# Design review: a minibinder for a Fusibacter acetyltransferase

The starting design is a 64-residue minibinder whose two helices lie against the ribosomal-protein-S5p-alanine acetyltransferase from Fusibacter. All structures and binding outcomes here are computed predictions, not measurements.

Target sequence: MIFIENEHIKCRATLSADLEFVKTAEGDAENSRFVSQWTVSQHLAAIGDEDQMHITIEDSKTGKKVGYMLVAGLKNNNNNIELRRIVITDKGHGYGRQAFILMKQYIFDELKAHRLWLDVKTYNERGRHLYKSEGFVEEGIMRESTFYNGQYDSMVIMSILEHEYREFVHML

Starting design: LRRLGIDPDALIDKIKKAGYRLFAEEIMRAEERGKPFSPEEFRRKSAELEAFLAEVERRIRALA

Computed backbone of the complex, before any changes:
Amino acid sequence: MIFIENEHIKCRATLSADLEFVKTAEGDAENSRFVSQWTVSQHLAAIGDEDQMHITIEDSKTGKKVGYMLVAGLKNNNNNIELRRIVITDKGHGYGRQAFILMKQYIFDELKAHRLWLDVKTYNERGRHLYKSEGFVEEGIMRESTFYNGQYDSMVIMSILEHEYREFVHML
Amino acid sequence: LRRLGIDPDALIDKIKKAGYRLFAEEIMRAEERGKPFSPEEFRRKSAELEAFLAEVERRIRALA
């Protein structure tokens, strides 16, 4: 199933056959410090979860897989949707920007979300800057809310509200 | 199917998700038995699942 596409990228439902790509993408040295390593069964469980979307990103012209995303909260009673993961394997070609454009469009226009949110480690300055440039607003810090590699890290919570998305689209 | 109040797209989605959950459980059980799938076994079972789900979708849409 294709969720959304434009002339640059296609966002489609991940198939079990895509999971070798997904595992390679999340295991790459440039990505592994920011993204937890899941087993194949964890990815399959997420694909089969009614609350989640597991998304494979392709270049629209070549069909090459260039990344994946995980979205959660499809059954959230408060219309809050979480961008749980975004991994781009072919960096420097604008795929990340296009992925955010299409994801916001799908989340707000098709899924009828009120709030799209994410968390990011406080020390991930590049990620925080990127999300701000995509219209996310920092709401606060969840102190020492995650345990990884022998230490507790704090997470910044960032979000976009529906009316902010619509104002941003109108300015373009 | 629509005359029965059944959305074909919603039904197809539920069946596909169930198929992926069952495959995840099969992989976990193989690991618990000490016999994890080889990459070749994973590819074969994956291809079988995807082909089965595509056929289920085709049949449900033919009923709609």

The binder's first helix, from Lys14 to Ile27, runs along the target's Ser41 to Glu50, with Tyr20 and Phe23 also reaching target Ser16. From the second helix, Phe42 rests on target Val40, Arg43 pairs with target Glu20, and Ser46 and Glu50 hydrogen-bond around target Ser16. Both chains have a Glu50, and swaps always refer to the binder.

## 1. K14N and E50W

Swapping in K14N and E50W has a strongly negative predicted effect. Originally, binder Lys14 forms a salt bridge with target Glu50, while binder Glu50 packs against target Leu15 and hydrogen-bonds to Ser16. The variant cannot be placed reliably, so its contacts are unknown and neither swap can be singled out.

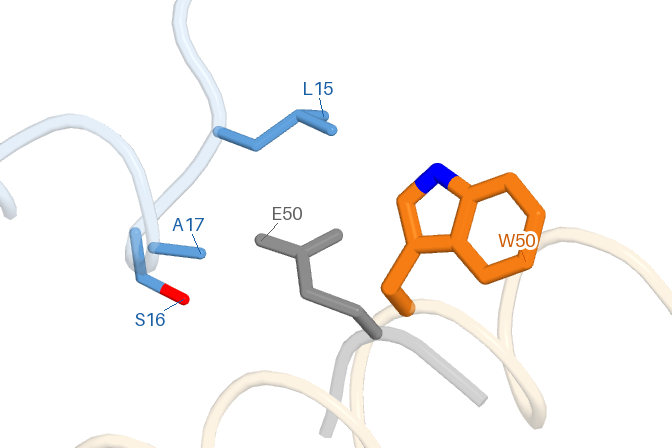
E50W beside target Leu15, Ser16 and Ala17, with the old side chain gray, the new one orange and target residues blue. Dashes in these pictures mark polar contacts in a single prediction; some don't hold up in repeat predictions, and the text doesn't count them.

## 2. A24I and M28L

For A24I with M28L, the predicted effect is sharply negative. Binder Ala24 sits against target Ser41, Leu44 and Ala45, whereas Met28 only grazes Ser41. Branched isoleucine may crowd alanine's close fit, but the swaps come together and no dependable binding arrangement emerges.

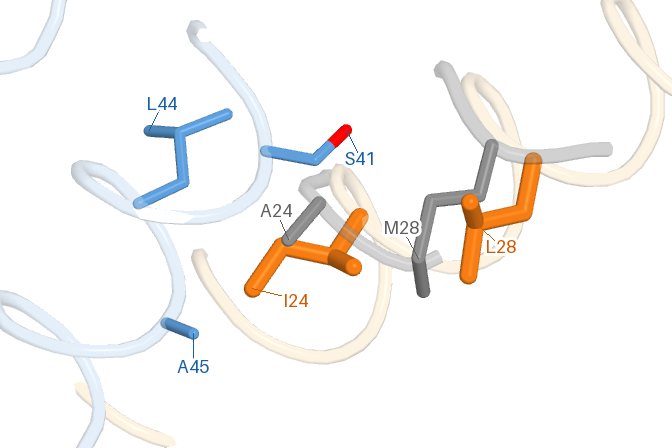
A24I and M28L with target Ser41, Leu44 and Ala45.

## 3. R21Y and R43K

R21Y and R43K together have a large negative predicted effect. Binder Arg21 normally lies over target Gly48 and hydrogen-bonds to its backbone, while Arg43 forms a salt bridge with target Glu20. The variant's position is too uncertain to show what the replacements do.

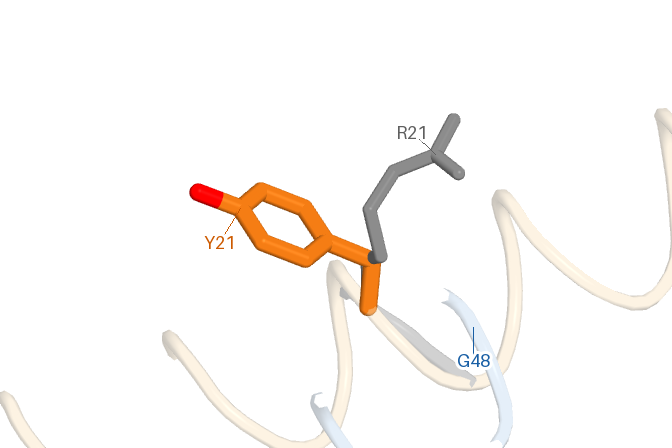
R21Y beside target Gly48.

## 4. K14E and E50R

With K14E and E50R, the predicted effect is heavily negative. The first could turn attraction to target Glu50 into repulsion. The second replaces a hydrogen-bond acceptor near target Ser16 with a long, positively charged donor. Either might hurt, but the variant has no trustworthy placement.

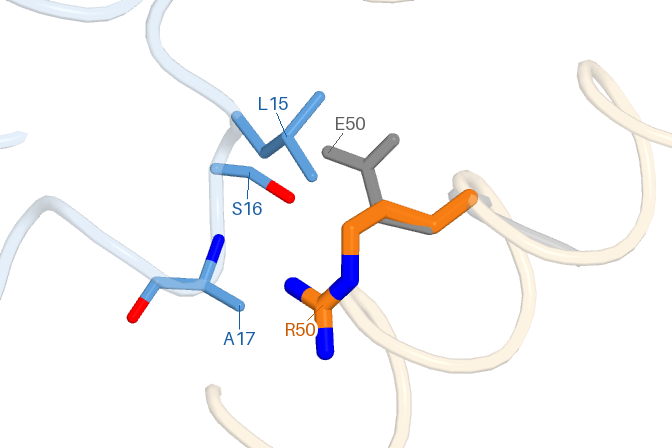
E50R with target Leu15, Ser16 and Ala17, the variant laid onto the earlier design's pose.

## 5. E50D

E50D shortens the binder's acid, and the predicted effect is negative. Aspartate still packs against target Leu15 and bonds to Ser16, adding a bond to the Ala17 backbone. However, binder Ser46 gives up its original bonds to Ser16 and Ala17, holding Ser16 through its own backbone and by packing instead. Binder Lys17 gains a bond to the target Gln52 backbone. The rearrangement around Ser16 may be the cost of the shorter reach.

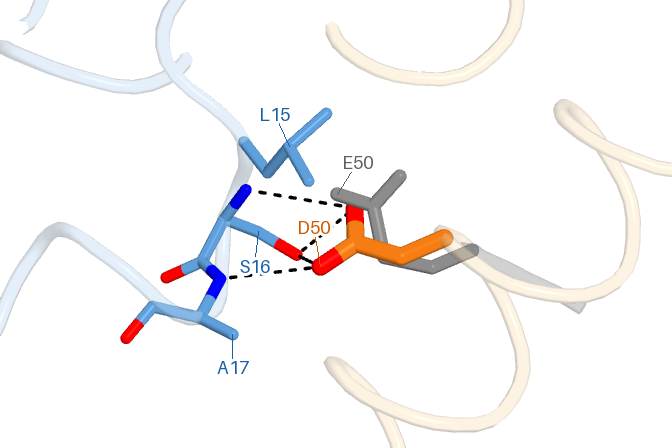
E50D beside target Leu15, Ser16 and Ala17.

## 6. R21S

The predicted effect of R21S is negative. Serine keeps the hydrogen bond to the target's Gly48 backbone but loses arginine's packing there. Glycine leaves its backbone exposed, and a long side chain probably helps by covering it.

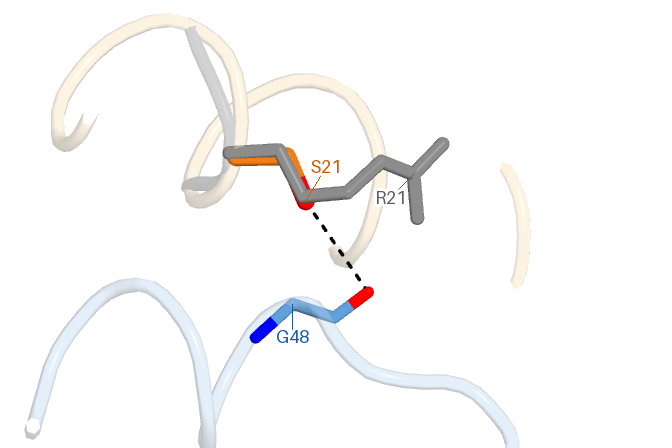
R21S beside target Gly48.

## 7. R21W

R21W also has a negative predicted effect. Tryptophan only brushes target Leu44 and Gly48, and the backbone hydrogen bond disappears. Taken with serine, this suggests that binder position 21 needs both packing and a well-placed donor, which flexible arginine supplies.

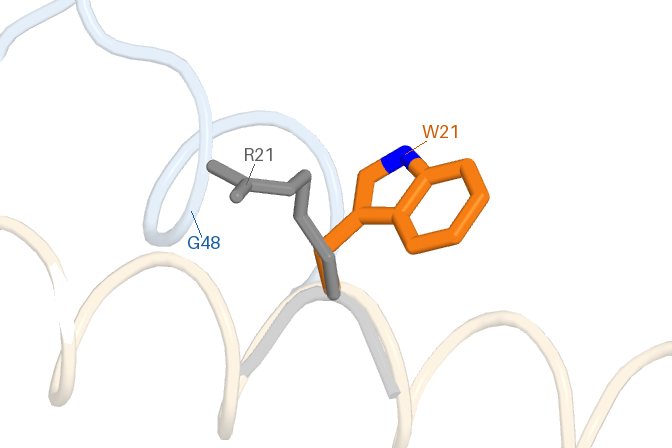
R21W beside target Gly48.

## 8. F23Y

Adding a hydroxyl through F23Y gives a negative predicted effect. Binder Phe23 packs against target Ser16 and Leu44, but tyrosine keeps only Leu44. Binder Ser46 also loses its bonds to target Ser16 and the Ala17 backbone, so the hydroxyl may disturb this polar cluster.

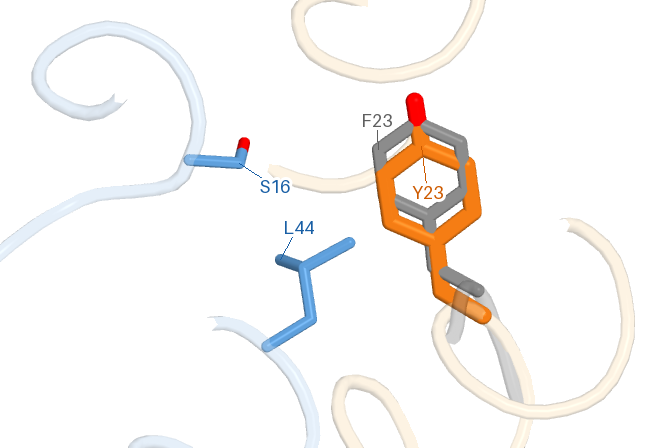
F23Y with target Ser16 and Leu44.

## 9. R43K and E50Q

R43K paired with E50Q is negative in predicted effect. Lysine loses arginine's packing and salt bridge with target Glu20. Neutral glutamine keeps contact with target Leu15 and the Ser16 side chain, but its bond to the target backbone moves from Ser16 to Ala17. Binder Lys17 gains a bond to the target Gln52 backbone, while Ala24 leaves target Ser41. The cost cannot be divided between the swaps.

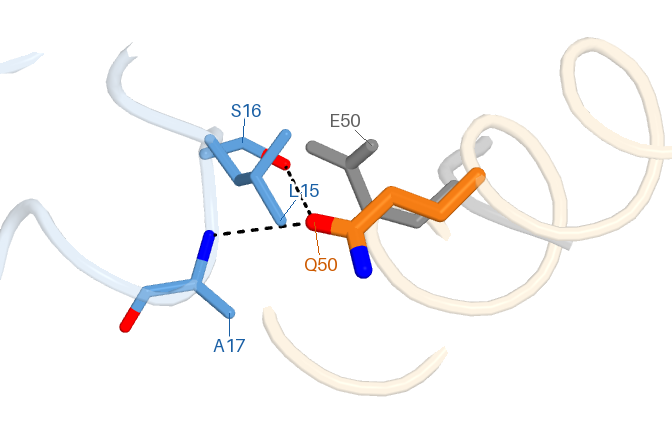
E50Q beside target Leu15, Ser16 and Ala17.

## 10. F42Y

For F42Y, the predicted effect is positive. Binder Phe42 packs only against target Val40. Tyrosine keeps that contact, adds packing on target Ser16 and hydrogen-bonds to its backbone. The hydroxyl that fares poorly at position 23 appears to find a partner here. This variant becomes the best design so far.

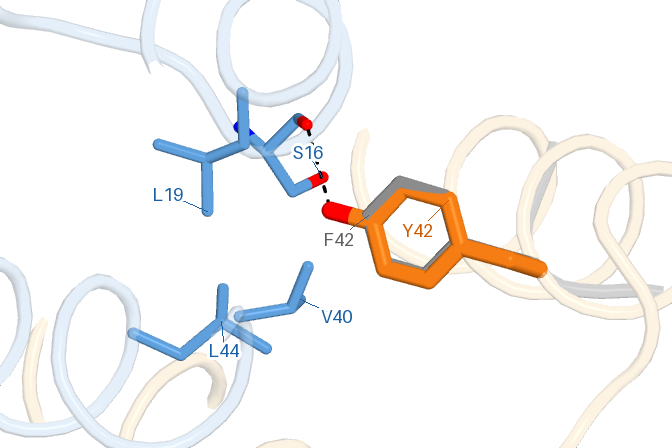
F42Y with target Ser16, Leu19, Val40 and Leu44.

## 11. E41N

E41N has an essentially neutral predicted effect. Neither glutamate nor asparagine at binder position 41 makes lasting contact with the target, which probably explains why removing the charge matters little. The swap is not kept.

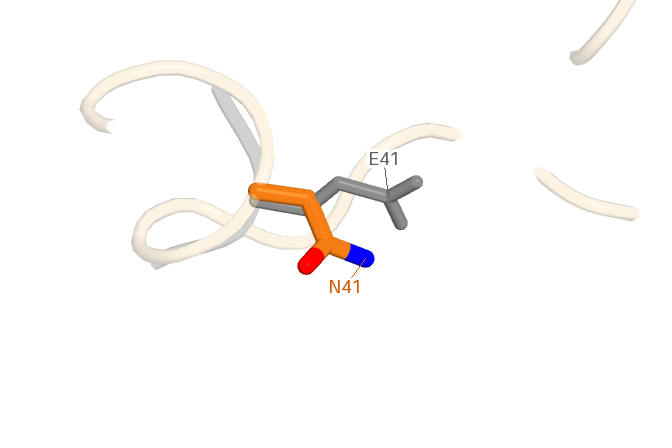
E41N, with no target residue close enough to be drawn.

## 12. E50H

On its own, E50H has a strongly negative predicted effect. Histidine keeps none of glutamate's contacts with target Leu15 and Ser16. Packing also lapses between binder Lys17 and target Asp49, binder Ile27 and target Ser41, and binder Arg43 and target Glu20. A ring that suits this polar spot poorly may unsettle the wider interface.

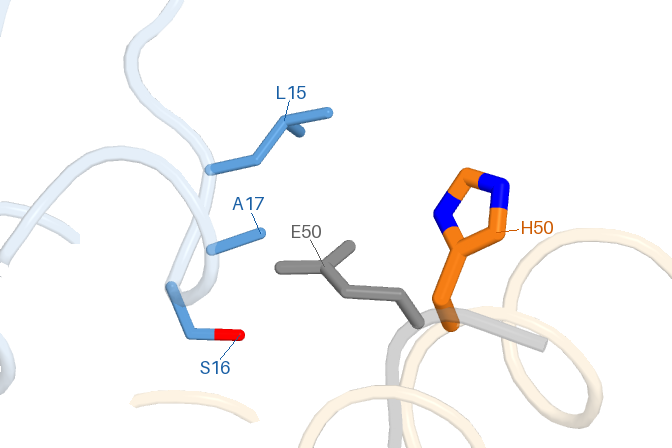
E50H beside target Leu15, Ser16 and Ala17.

## 13. K17Q and L49I

Combining K17Q with L49I yields a negative predicted effect. Glutamine retains lysine's packing on target Gly48 and Glu50 but loses Asp49, and brings no positive charge to this acidic loop. Isoleucine loses binder Leu49's faint touch on target Ser16. The lost charge is a plausible cause, though it is not tested alone.

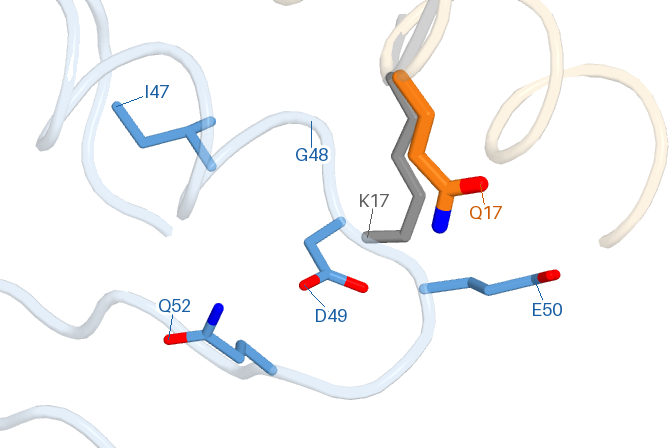
K17Q with target Ile47, Gly48, Asp49, Glu50 and Gln52.

## 14. I27M

I27M comes out about neutral in predicted effect. Methionine extends isoleucine's packing on target Ser41 to Val40, and binder Lys17 gains bonds to the backbone of target Ile47, Asp49 and Gln52. Meanwhile, binder Ala24 and Arg43 stop packing on target Ser41 and Glu20, respectively. Gains and losses may cancel, and the swap is left out.

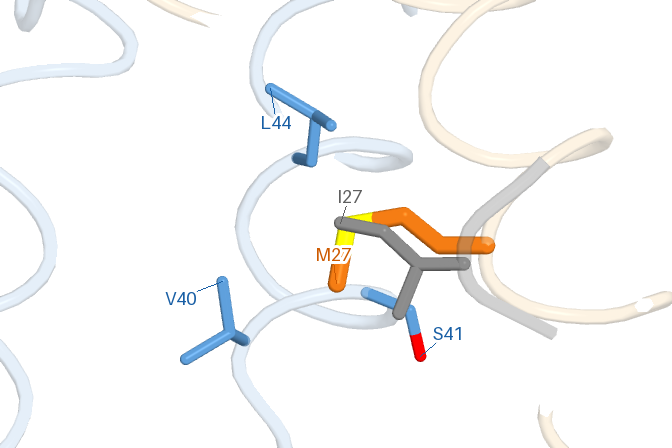
I27M with target Val40, Ser41 and Leu44.

## 15. I27V and L63A

The predicted effect of I27V with L63A is positive. Although smaller than isoleucine, valine packs on target Val40 and Leu44 as well as Ser41. Binder Glu31 gains a hydrogen bond to Ser41, while Ala24 loses its packing there. Position 63 has no stable target contact before or after. Closer seating around valine is a reasonable but unisolated explanation. Both swaps join F42Y in the best design so far.

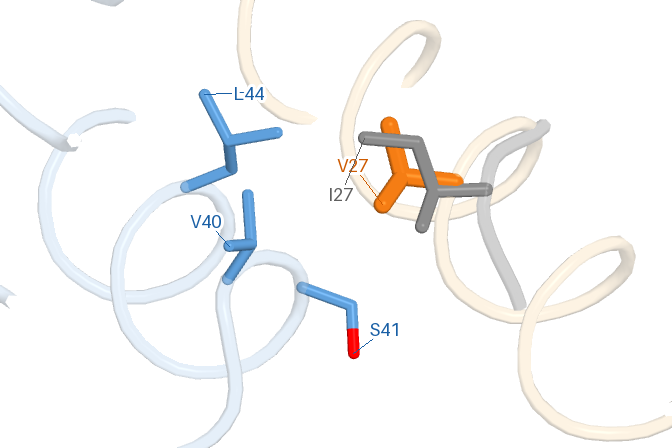
I27V with target Val40, Ser41 and Leu44.

## 16. M28A and R43K

M28A with R43K leaves predicted binding about unchanged. Alanine, like methionine, only skims target Ser41, and lysine again loses the contacts with target Glu20. Binder Tyr20 gains packing on target Leu15 and Leu44 and a bond to the Ser16 backbone. Either these compensate or the salt bridge contributes little here. Neither swap is carried forward.

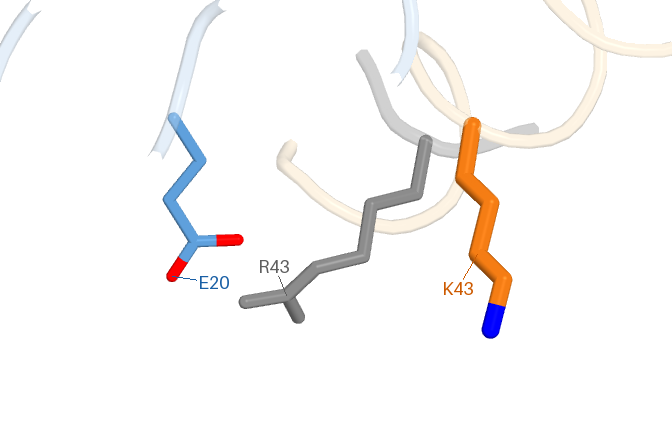
R43K beside target Glu20.

## 17. K17R and E32R

Together, K17R and E32R have a positive predicted effect. Arg17 keeps lysine's packing on target Gly48 and Glu50 and trades packing on Asp49 for hydrogen bonds to the Asp49 and Gln52 backbone. Arginine's broad, donor-rich tip plausibly suits these carbonyls. Position 32 makes no lasting target contact in either form, though its charge reversal could still contribute.

Binder Tyr20 gains the same contacts as in variant 16, while binder Glu50 loses its bonds to target Ser16. Similar gains at positions 17 and 20 appear in neutral variants, so contacts only partly explain the result. Both swaps are kept.

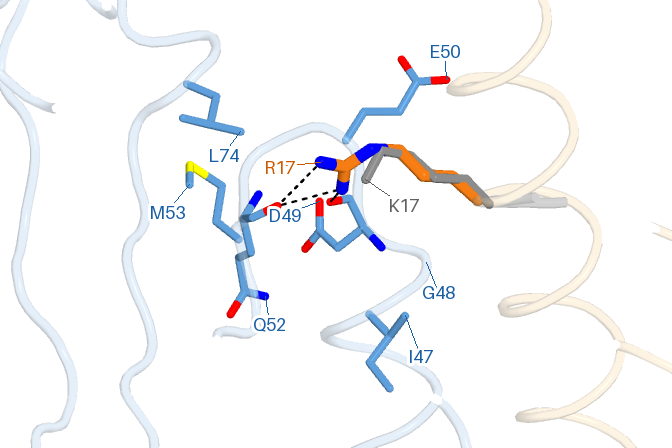
K17R with target Ile47, Gly48, Asp49, Glu50, Gln52, Met53 and Leu74.

## The resulting design

Variant 17 is the best overall, carrying K17R, I27V, E32R, F42Y and L63A. Its interface is modelled with confidence, and its predicted binding is far better than the starting design's.

Final design: LRRLGIDPDALIDKIKRAGYRLFAEEVMRAERRGKPFSPEEYRRKSAELEAFLAEVERRIRAAA

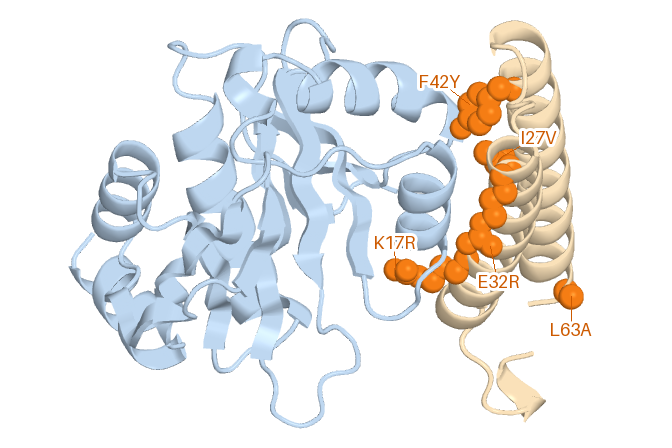
The final complex, with the target pale blue, the binder pale orange and side chains that differ from the start as orange spheres.

## What this target wants

Along the target's Gly48 and acidic loop, the predictions favor long, positively charged donors: binder Arg17 and Arg21, with Lys14 pairing with target Glu50 despite the like charge of nearby target Lys75. Around target Ser16 and Leu44, they favor aromatic packing from binder Tyr20, Phe23 and Tyr42, with the tyrosines and Ser46 hydrogen-bonding to Ser16. Against the target helix from Val40 to Ala45, the best design places compact Ala24 and Val27, with Glu31 bonding to target Ser41.

The predictions also favor keeping binder Glu50: every variant replacing it fares worse, even though its bonds to target Ser16 are absent in the final model. Binder Arg43's salt bridge to target Glu20 is less clearly needed, and position 41 tolerates losing its charge.

The clearest swaps to avoid are serine or tryptophan at binder position 21, tyrosine at 23, and aspartate or histidine at 50. Added bulk at 24 and loss of positive charge at 14 or 17 are also suspect, though seen only in paired swaps.